The target is a bacterial DUF1540 domain-containing protein: MTTATAPVSTCAATACAFNDSQSCTAVAITVGGVTGSASCTTFAELDVRAGLSDGRGQVGACHRVDCVHNSNLLCSASGIEVADSAACTTYEAR

The starting design is a 66-residue minibinder: LSYAERMVEMMIEEAKKVLSPELVENMRLVFTRMIEKAKNPDSPEVIRKILIIHHSFMFEHYHNNQ

This is the structural model for those sequences.
């Protein structure tokens, strides 16, 4: 049994190679960013479609330790939403 | 071969041992395109992105074995 993780509920960053119809197809994403923001650092603007054919991405690591949802560098939210800018809009500073 | 290309080659060979063929070929496709698109594939920015995406592909293997 693996550690429970938050799914990526929707992703509006349609330029990302792992975006398929506003779903994330990466096995897992890493959320990073600078003070006051959170963003998907797994975002890759490429001219190919990649990722799992029937997978749904999950948050594999989150470096925003100031987020209320961060638990041991993972996300405890029921899911996250990623904006077209690659920002995690579920981020909530303590 | 550039540093990035050698790193990706090593990553693919190790991934073949533990990941499904679908994931291995997906990883190969992504890294090949990243390197081809990059102005300097050996830049810290490109190397860091490759490492982040590699962790993405390996996530379940690492967490099932840790």
């Amino acid at each position: 049994m693996t550690t429970a993780t938050a799914p990526v509920s929707t992703c509006a960053a349609t330029a990302c190679a792992f975006n398929d119809s506003q779903s994330c197809t990466a096995v897992a994403i890493t959320v990073g960013g600078v003070t006051g923001s959170a963003s998907c650092t797994t975002f890759a603007e490429l001219d190919v479609r990649a990722g799992l054919s029937d997978g749904r991405g999950q948050v594999g690591a989150c470096h925003r330790v100031d987020c209320v949802h961060n638990s041991n560098l993972l996300c405890s939210a029921s899911g996250i939403e990623v904006a077209d800018s690659a920002a995690c809009t579920t981020y909530e500073a303590r | 071969l550039s540093y990035a290309e050698r790193m990706v080659e090593m990553m693919i060979e190790e991934a073949k041992k533990v990941l499904s063929p679908e994931l291995v070929e997906n990883m190969r496709l992504v890294f090949t395109r990243m390197i081809e698109k990059a102005k300097n594939p050996d830049s810290p920015e490109v190397i860091r992105k490759i490492l982040i995406i590699h962790h993405s592909f390996m996530f379940e293997h690492y967490h099932n074995n840790q």

The site consists of target loops, chiefly around F18, A26 to T30, T41 to L52 and Q58 to A61. Binder helix 2 lies along target E45 to L52, helix 3 meets target V27, A28, T41 to F43, Q58 and G60, and both helices touch target F18. All structures and outcomes here are computed predictions, not measurements. Each trial modifies the best design so far, called the reference.

Carrying N26→D, the binder is predicted to bind better than the starting design. On helix 2, aspartate keeps the asparagine's contact with target A50 and a hydrogen bond to the target G51 backbone, while packing against G51 is lost, as is that of binder L23 against target L52. The side chains are similar in shape, so the gain may reflect a carboxylate accepting the hydrogen bond more strongly. This variant becomes the reference.

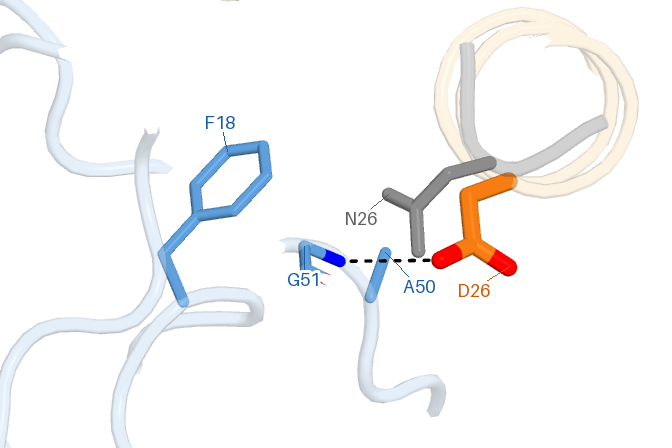
N26→D is shown near target F18, A50 and G51, with the old side chain gray, the new one orange and target residues blue. In every panel, a dashed line is a polar contact in that particular model; the text follows the consensus of the predictions, so the two can differ.

R33→P with N64→Y gives far weaker predicted binding than the reference. Binder R33 forms a salt bridge with target D47 and lies against target V48, whereas binder N64 has no lasting contact. The variant cannot be placed reliably on the target. Proline removes the charge and probably distorts helix 2, though its effect is not separated from the tyrosine's.

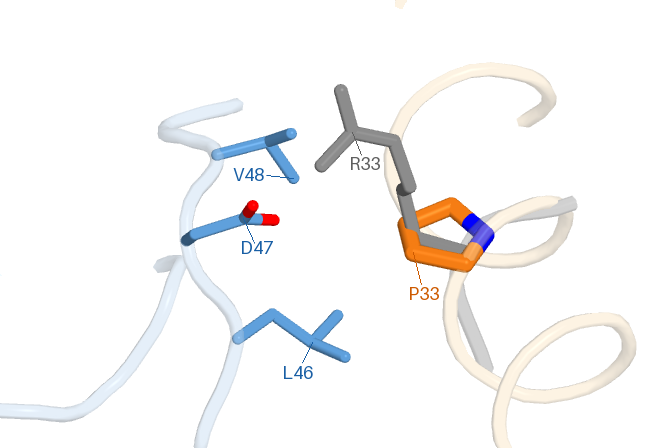
R33→P is overlaid on the earlier design's pose beside target L46, D47 and V48.

With E60→F in place, modelled binding is weaker than for the reference. The glutamate on helix 3 touches target V27, and the phenylalanine also reaches target T5, A28, Q58 and G60. Elsewhere, binder E22 gains contacts with target L52 and S53, but binder D26, I52 and I53 lose their packing against target A50, T42 and F18, respectively. Accommodating the ring appears to shift the binder at the expense of existing contacts.

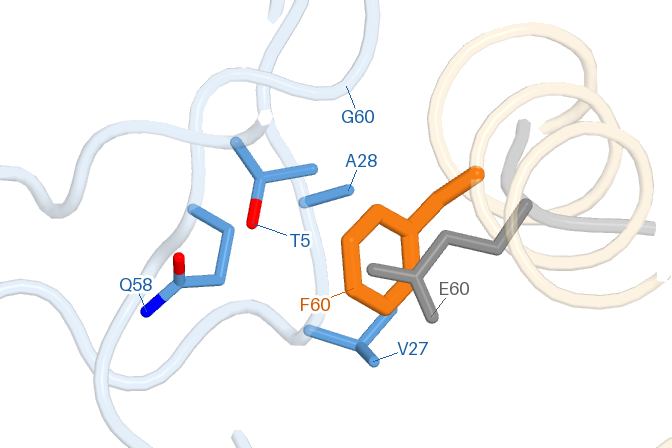
E60→F is shown among target T5, V27, A28, Q58 and G60, with the old binder overlaid on the new pose.

The next trial builds H55→Y and E60→R into the reference, and the variant is the stronger predicted binder. Where histidine has no regular partner, tyrosine rests against target G60 and hydrogen-bonds to its backbone, which glycine leaves accessible. Arginine keeps the contact with target V27 and extends to target L52. Either helix 3 substitution could supply the gain, and both are carried forward.

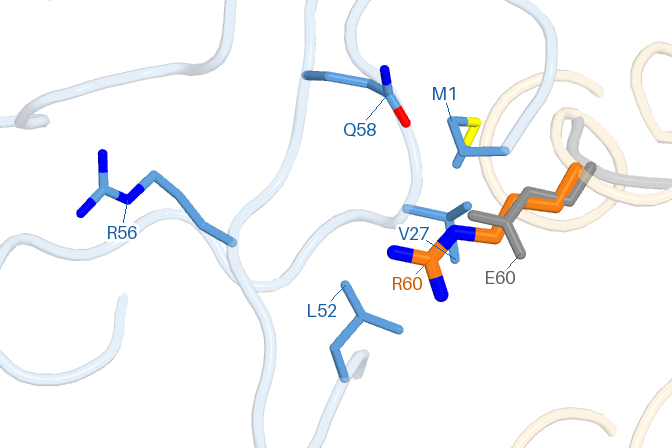
E60→R is shown with target M1, V27, L52, R56 and Q58.

The variant with R33→W and F59→H is expected to bind far more weakly than the reference, and no dependable pose emerges. Tryptophan cannot reproduce the salt bridge to target D47, and histidine puts a smaller, more polar ring where binder F59 covers target A28, Q58 and G60. Either loss could be responsible.

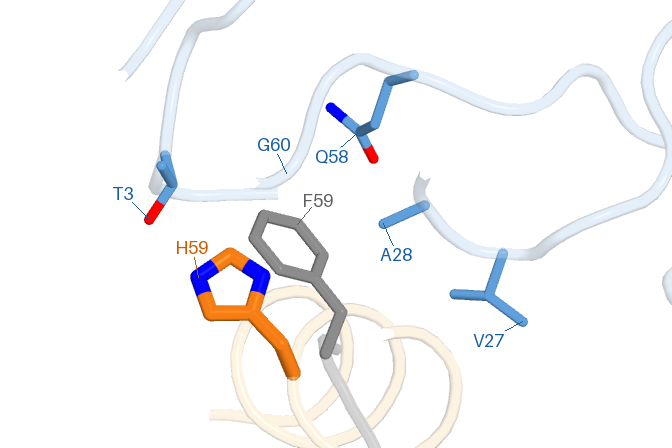
F59→H is overlaid on the earlier design's pose near target T3, V27, A28, Q58 and G60.

D26→N with R60→P yields a binder predicted to grip the target less firmly than the reference. Asparagine still hydrogen-bonds to the target G51 backbone but packs against that residue instead of target A50. Proline retains target V27, loses target L52 and may strain helix 3. Because the variant also undoes the first trial's gain, the decline cannot be assigned to proline alone.

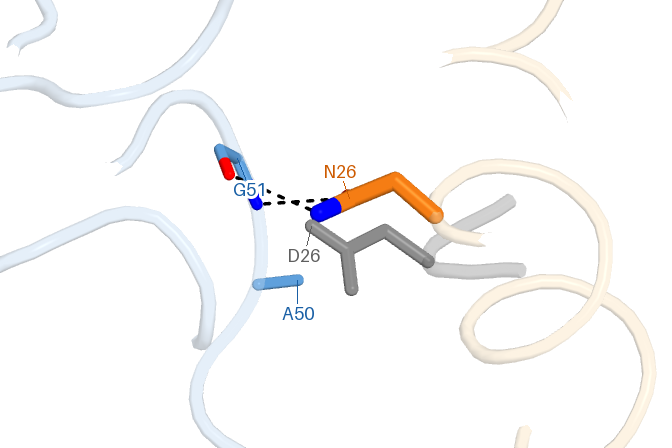
D26→N is shown beside target A50 and G51.

Carrying E22→Q and R33→K, the binder is computed to bind better than the reference. Lysine preserves the salt bridge to target D47 and the contact with target V48, and adds packing against target L46. Neither residue at binder position 22 touches the target consistently, although removing a negative charge could act at a distance. The added packing is a plausible but unisolated cause, and both substitutions are kept.

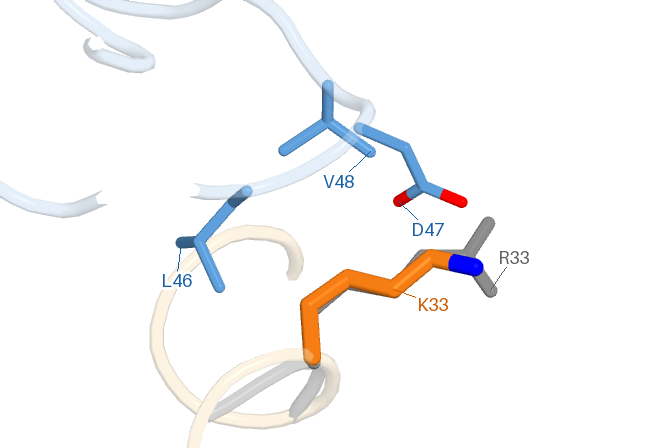
R33→K is shown with target L46, D47 and V48.

M34→K with K49→H, set against the reference, is far weaker in predicted binding and leaves the pose uncertain. Binder M34 offers a nonpolar surface to target L46, where a charge is probably unwelcome. Binder K49 hydrogen-bonds to the backbone of target T41 and F43, which the shorter histidine may not reach. The two effects are not separated.

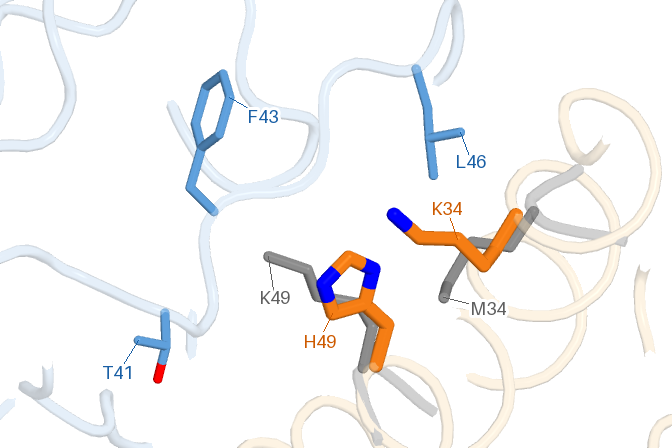
K49→H and M34→K are overlaid on the earlier design's pose with target T41, F43 and L46.

With F57→Y and H63→Q in place, predicted binding is stronger than for the reference. Tyrosine maintains the aromatic contact with target F18, and its hydroxyl has no evident partner. Near the end of helix 3, the backbone hydrogen bond from binder H63 to target T2 gives way to one from glutamine to the target T3 backbone. Binder L23 loses a contact with target G51. Neither substitution can be credited alone, and both enter the reference.

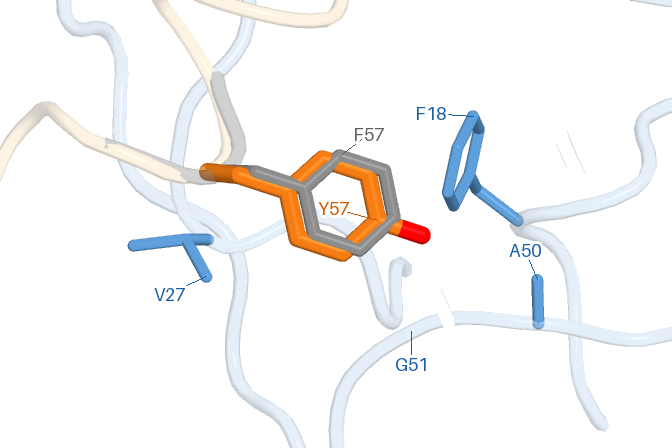
F57→Y is shown with target F18, V27, A50 and G51.

The K37→R variant, built from this reference, is the weaker binder in the prediction. The lysine on helix 2 hydrogen-bonds to the target E45 backbone, whereas arginine lies against target L46 instead. Since the charge is unchanged, the placement of the hydrogen-bond donor seems to matter more than the added packing.

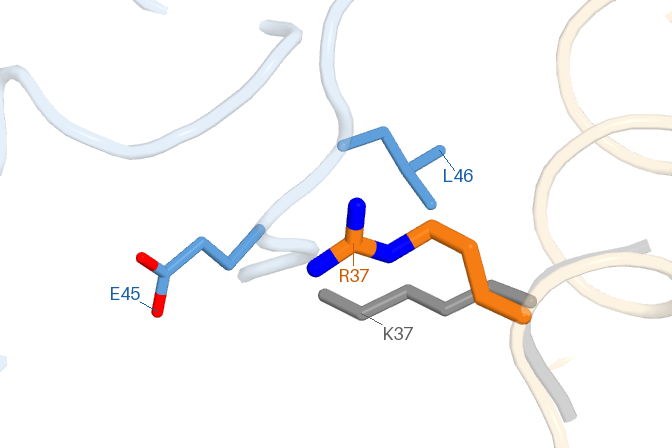
K37→R is shown beside target E45 and L46.

One would expect the variant with I53→M and S56→A to bind far more weakly than the reference. Methionine keeps the contact with target F18 and adds target T42, while binder D26 gains packing against target G51. Alanine loses the serine's hydrogen bond to the target A28 backbone and only grazes target V27, A28 and T42. An unpaired backbone group could explain the drop, although the more flexible methionine may contribute.

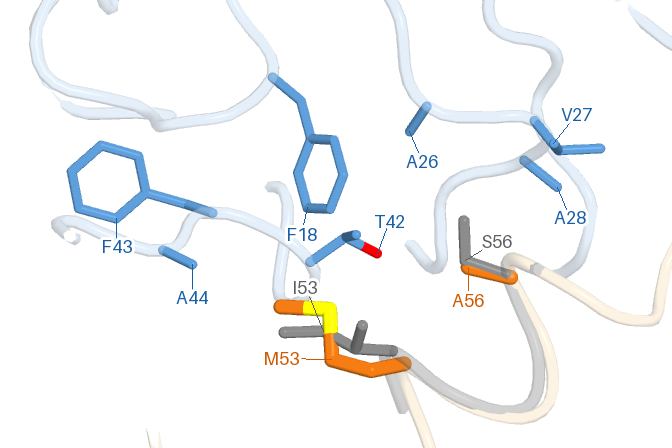
I53→M and S56→A are shown among target F18, A26, V27, A28, T42, F43 and A44.

R60→K with Q66→E yields a binder modelled to hold the target far less firmly than the reference. Lysine touches target V27 as arginine does, and the binder's terminal position 66 has no stable contact in either form. Binder Y55 loses its packing against target G60. That loss or the added negative charge may matter, but the contacts do not explain so large a decline.

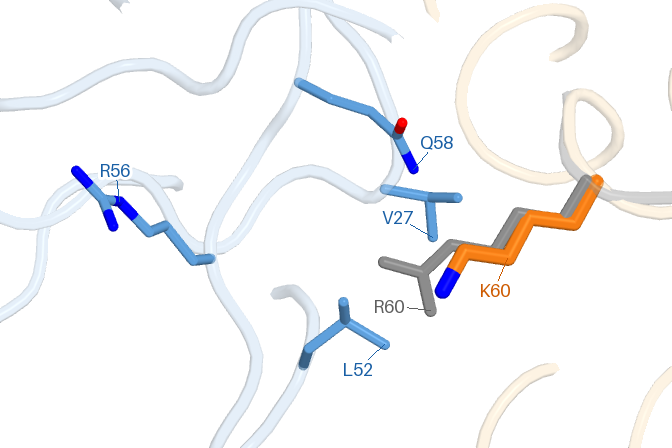
R60→K is shown with target V27, L52, R56 and Q58.

Carrying K49→I and R60→K, the binder is predicted to bind far worse than the reference. The isoleucine side chain cannot hydrogen-bond to the backbone of target T41 and F43, and it finds no other lasting contact. Binder K60 still meets target V27. The lost bonds are a likely cost, but R60→K is shared with the preceding trial and may also contribute.

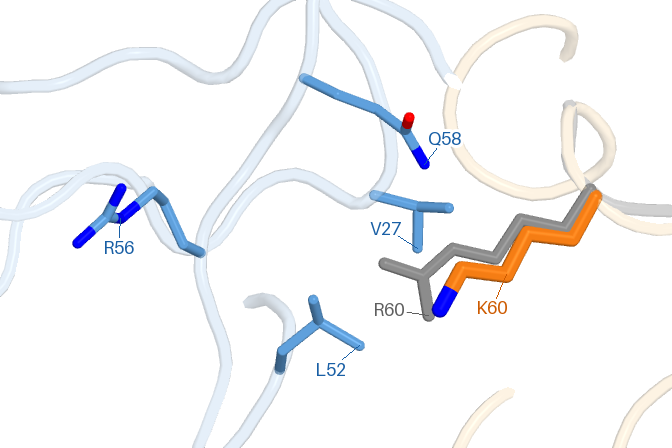
R60→K is shown near target V27, L52, R56 and Q58.

With M34→Y and I53→D in place, predicted binding is far weaker than for the reference, and the binder has no reliable placement. Tyrosine may crowd target L46, which the methionine rests against, and aspartate brings a charge to where isoleucine meets the nonpolar ring of target F18. Either could disrupt the interface.

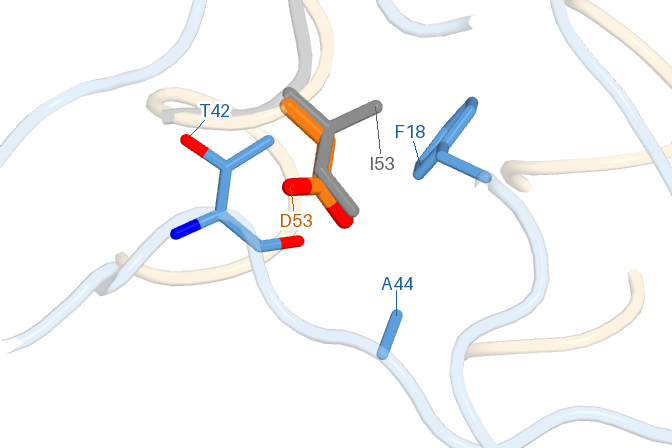
I53→D is overlaid on the earlier design's pose with target F18, T42 and A44.

D26→N with Q63→H gives weaker computed binding than the reference. Both substitutions restore starting residues. Asparagine retains the contacts with target A50 and G51 but lacks the charge, while histidine gives up the hydrogen bond to the target T3 backbone and only brushes that residue. Both changes may weaken polar contacts with the target backbone.

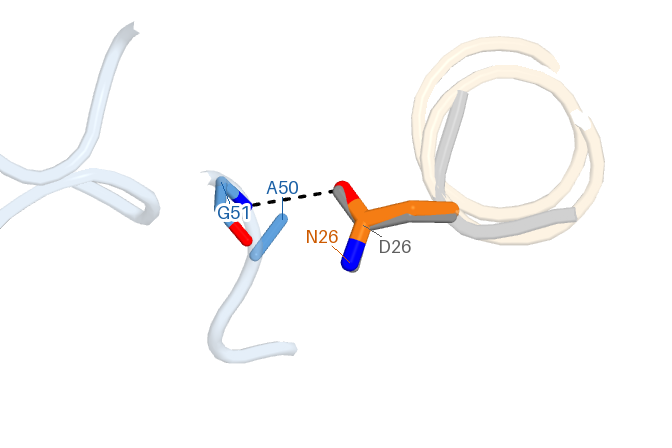
D26→N is shown near target A50 and G51.

The variant with I52→F and R60→K is expected to bind far more weakly than the reference. Binder I52 sits against target T41 and T42, whereas phenylalanine exchanges T42 for target T30. Binder K60 retains target V27. The ring may fit less well than the branched side chain, but the recurring R60→K prevents a firm attribution.

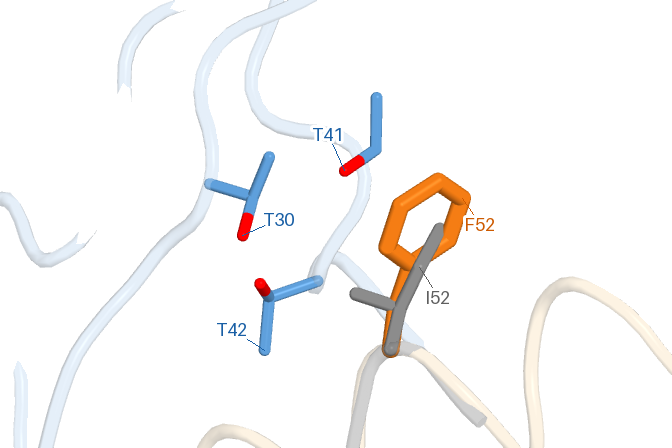
I52→F is shown with target T30, T41 and T42.

I52→K with R60→M yields a binder predicted to grip far less firmly than the reference. Lysine keeps target T41 but loses T42, and methionine only skims target V27 and Q58. Binder Y55 no longer packs against target G60, and binder Q63 loses its bond to the target T3 backbone, suggesting that helix 3 loosens along its length.

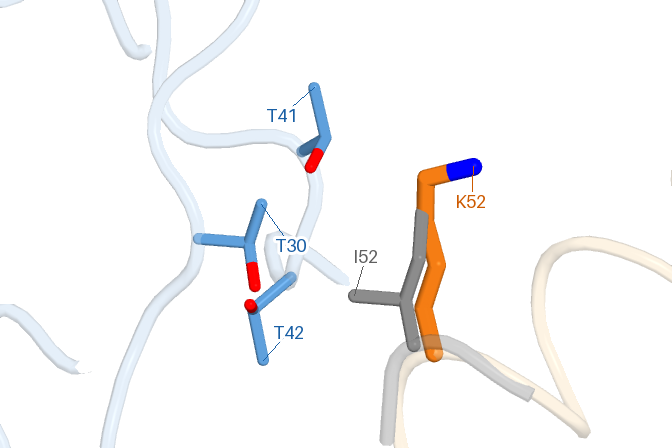
I52→K is shown with target T30, T41 and T42.

Carrying D26→N and Y57→F, the binder is modelled to bind worse than the reference. The contacts with target A50, G51 and F18 persist, so they do not explain the result. It agrees with the earlier preference for aspartate and leaves the value of the tyrosine hydroxyl unresolved.

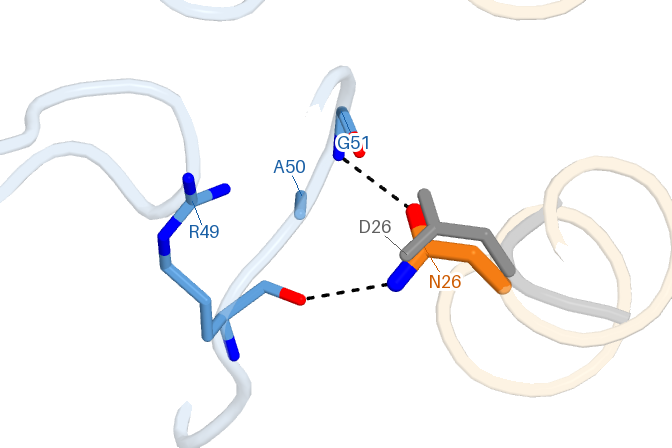
D26→N is shown with target R49, A50 and G51.

The best design overall carries E22→Q, N26→D, R33→K, H55→Y, F57→Y, E60→R and H63→Q, and is predicted to bind far better than the start, with a confidently modelled interface: LSYAERMVEMMIEEAKKVLSPQLVEDMRLVFTKMIEKAKNPDSPEVIRKILIIHYSYMFRHYQNNQ

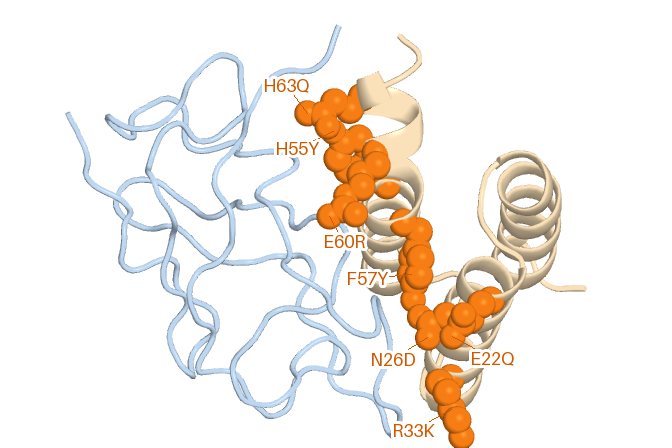
The final complex is shown with the target pale blue, the binder pale orange and side chains that differ from the start as orange spheres.

The predictions favor a binder that hydrogen-bonds to the backbone of the target's loops. Binder D26 pairs with target G51, K37 with target E45, K49 with target T41 and F43, Y55 with target G60, S56 with target A28, and Q63 with target T3. Single substitutions support aspartate over asparagine at 26 and lysine over arginine at 37, while the others rest on paired changes.

The favored design also covers target F18 with binder V30, I53 and Y57, and target L46 and V48 with binder L29, K33 and M34. It keeps a branched side chain at binder position 52, an aromatic ring at 59 and arginine at 60. The predictions disfavor phenylalanine at 60 and, less certainly, lysine or methionine there, proline in the contacting helices, loss of the positive charge at 33, charges at 34, 52 or 53, and removal of side chains that bond to the target backbone.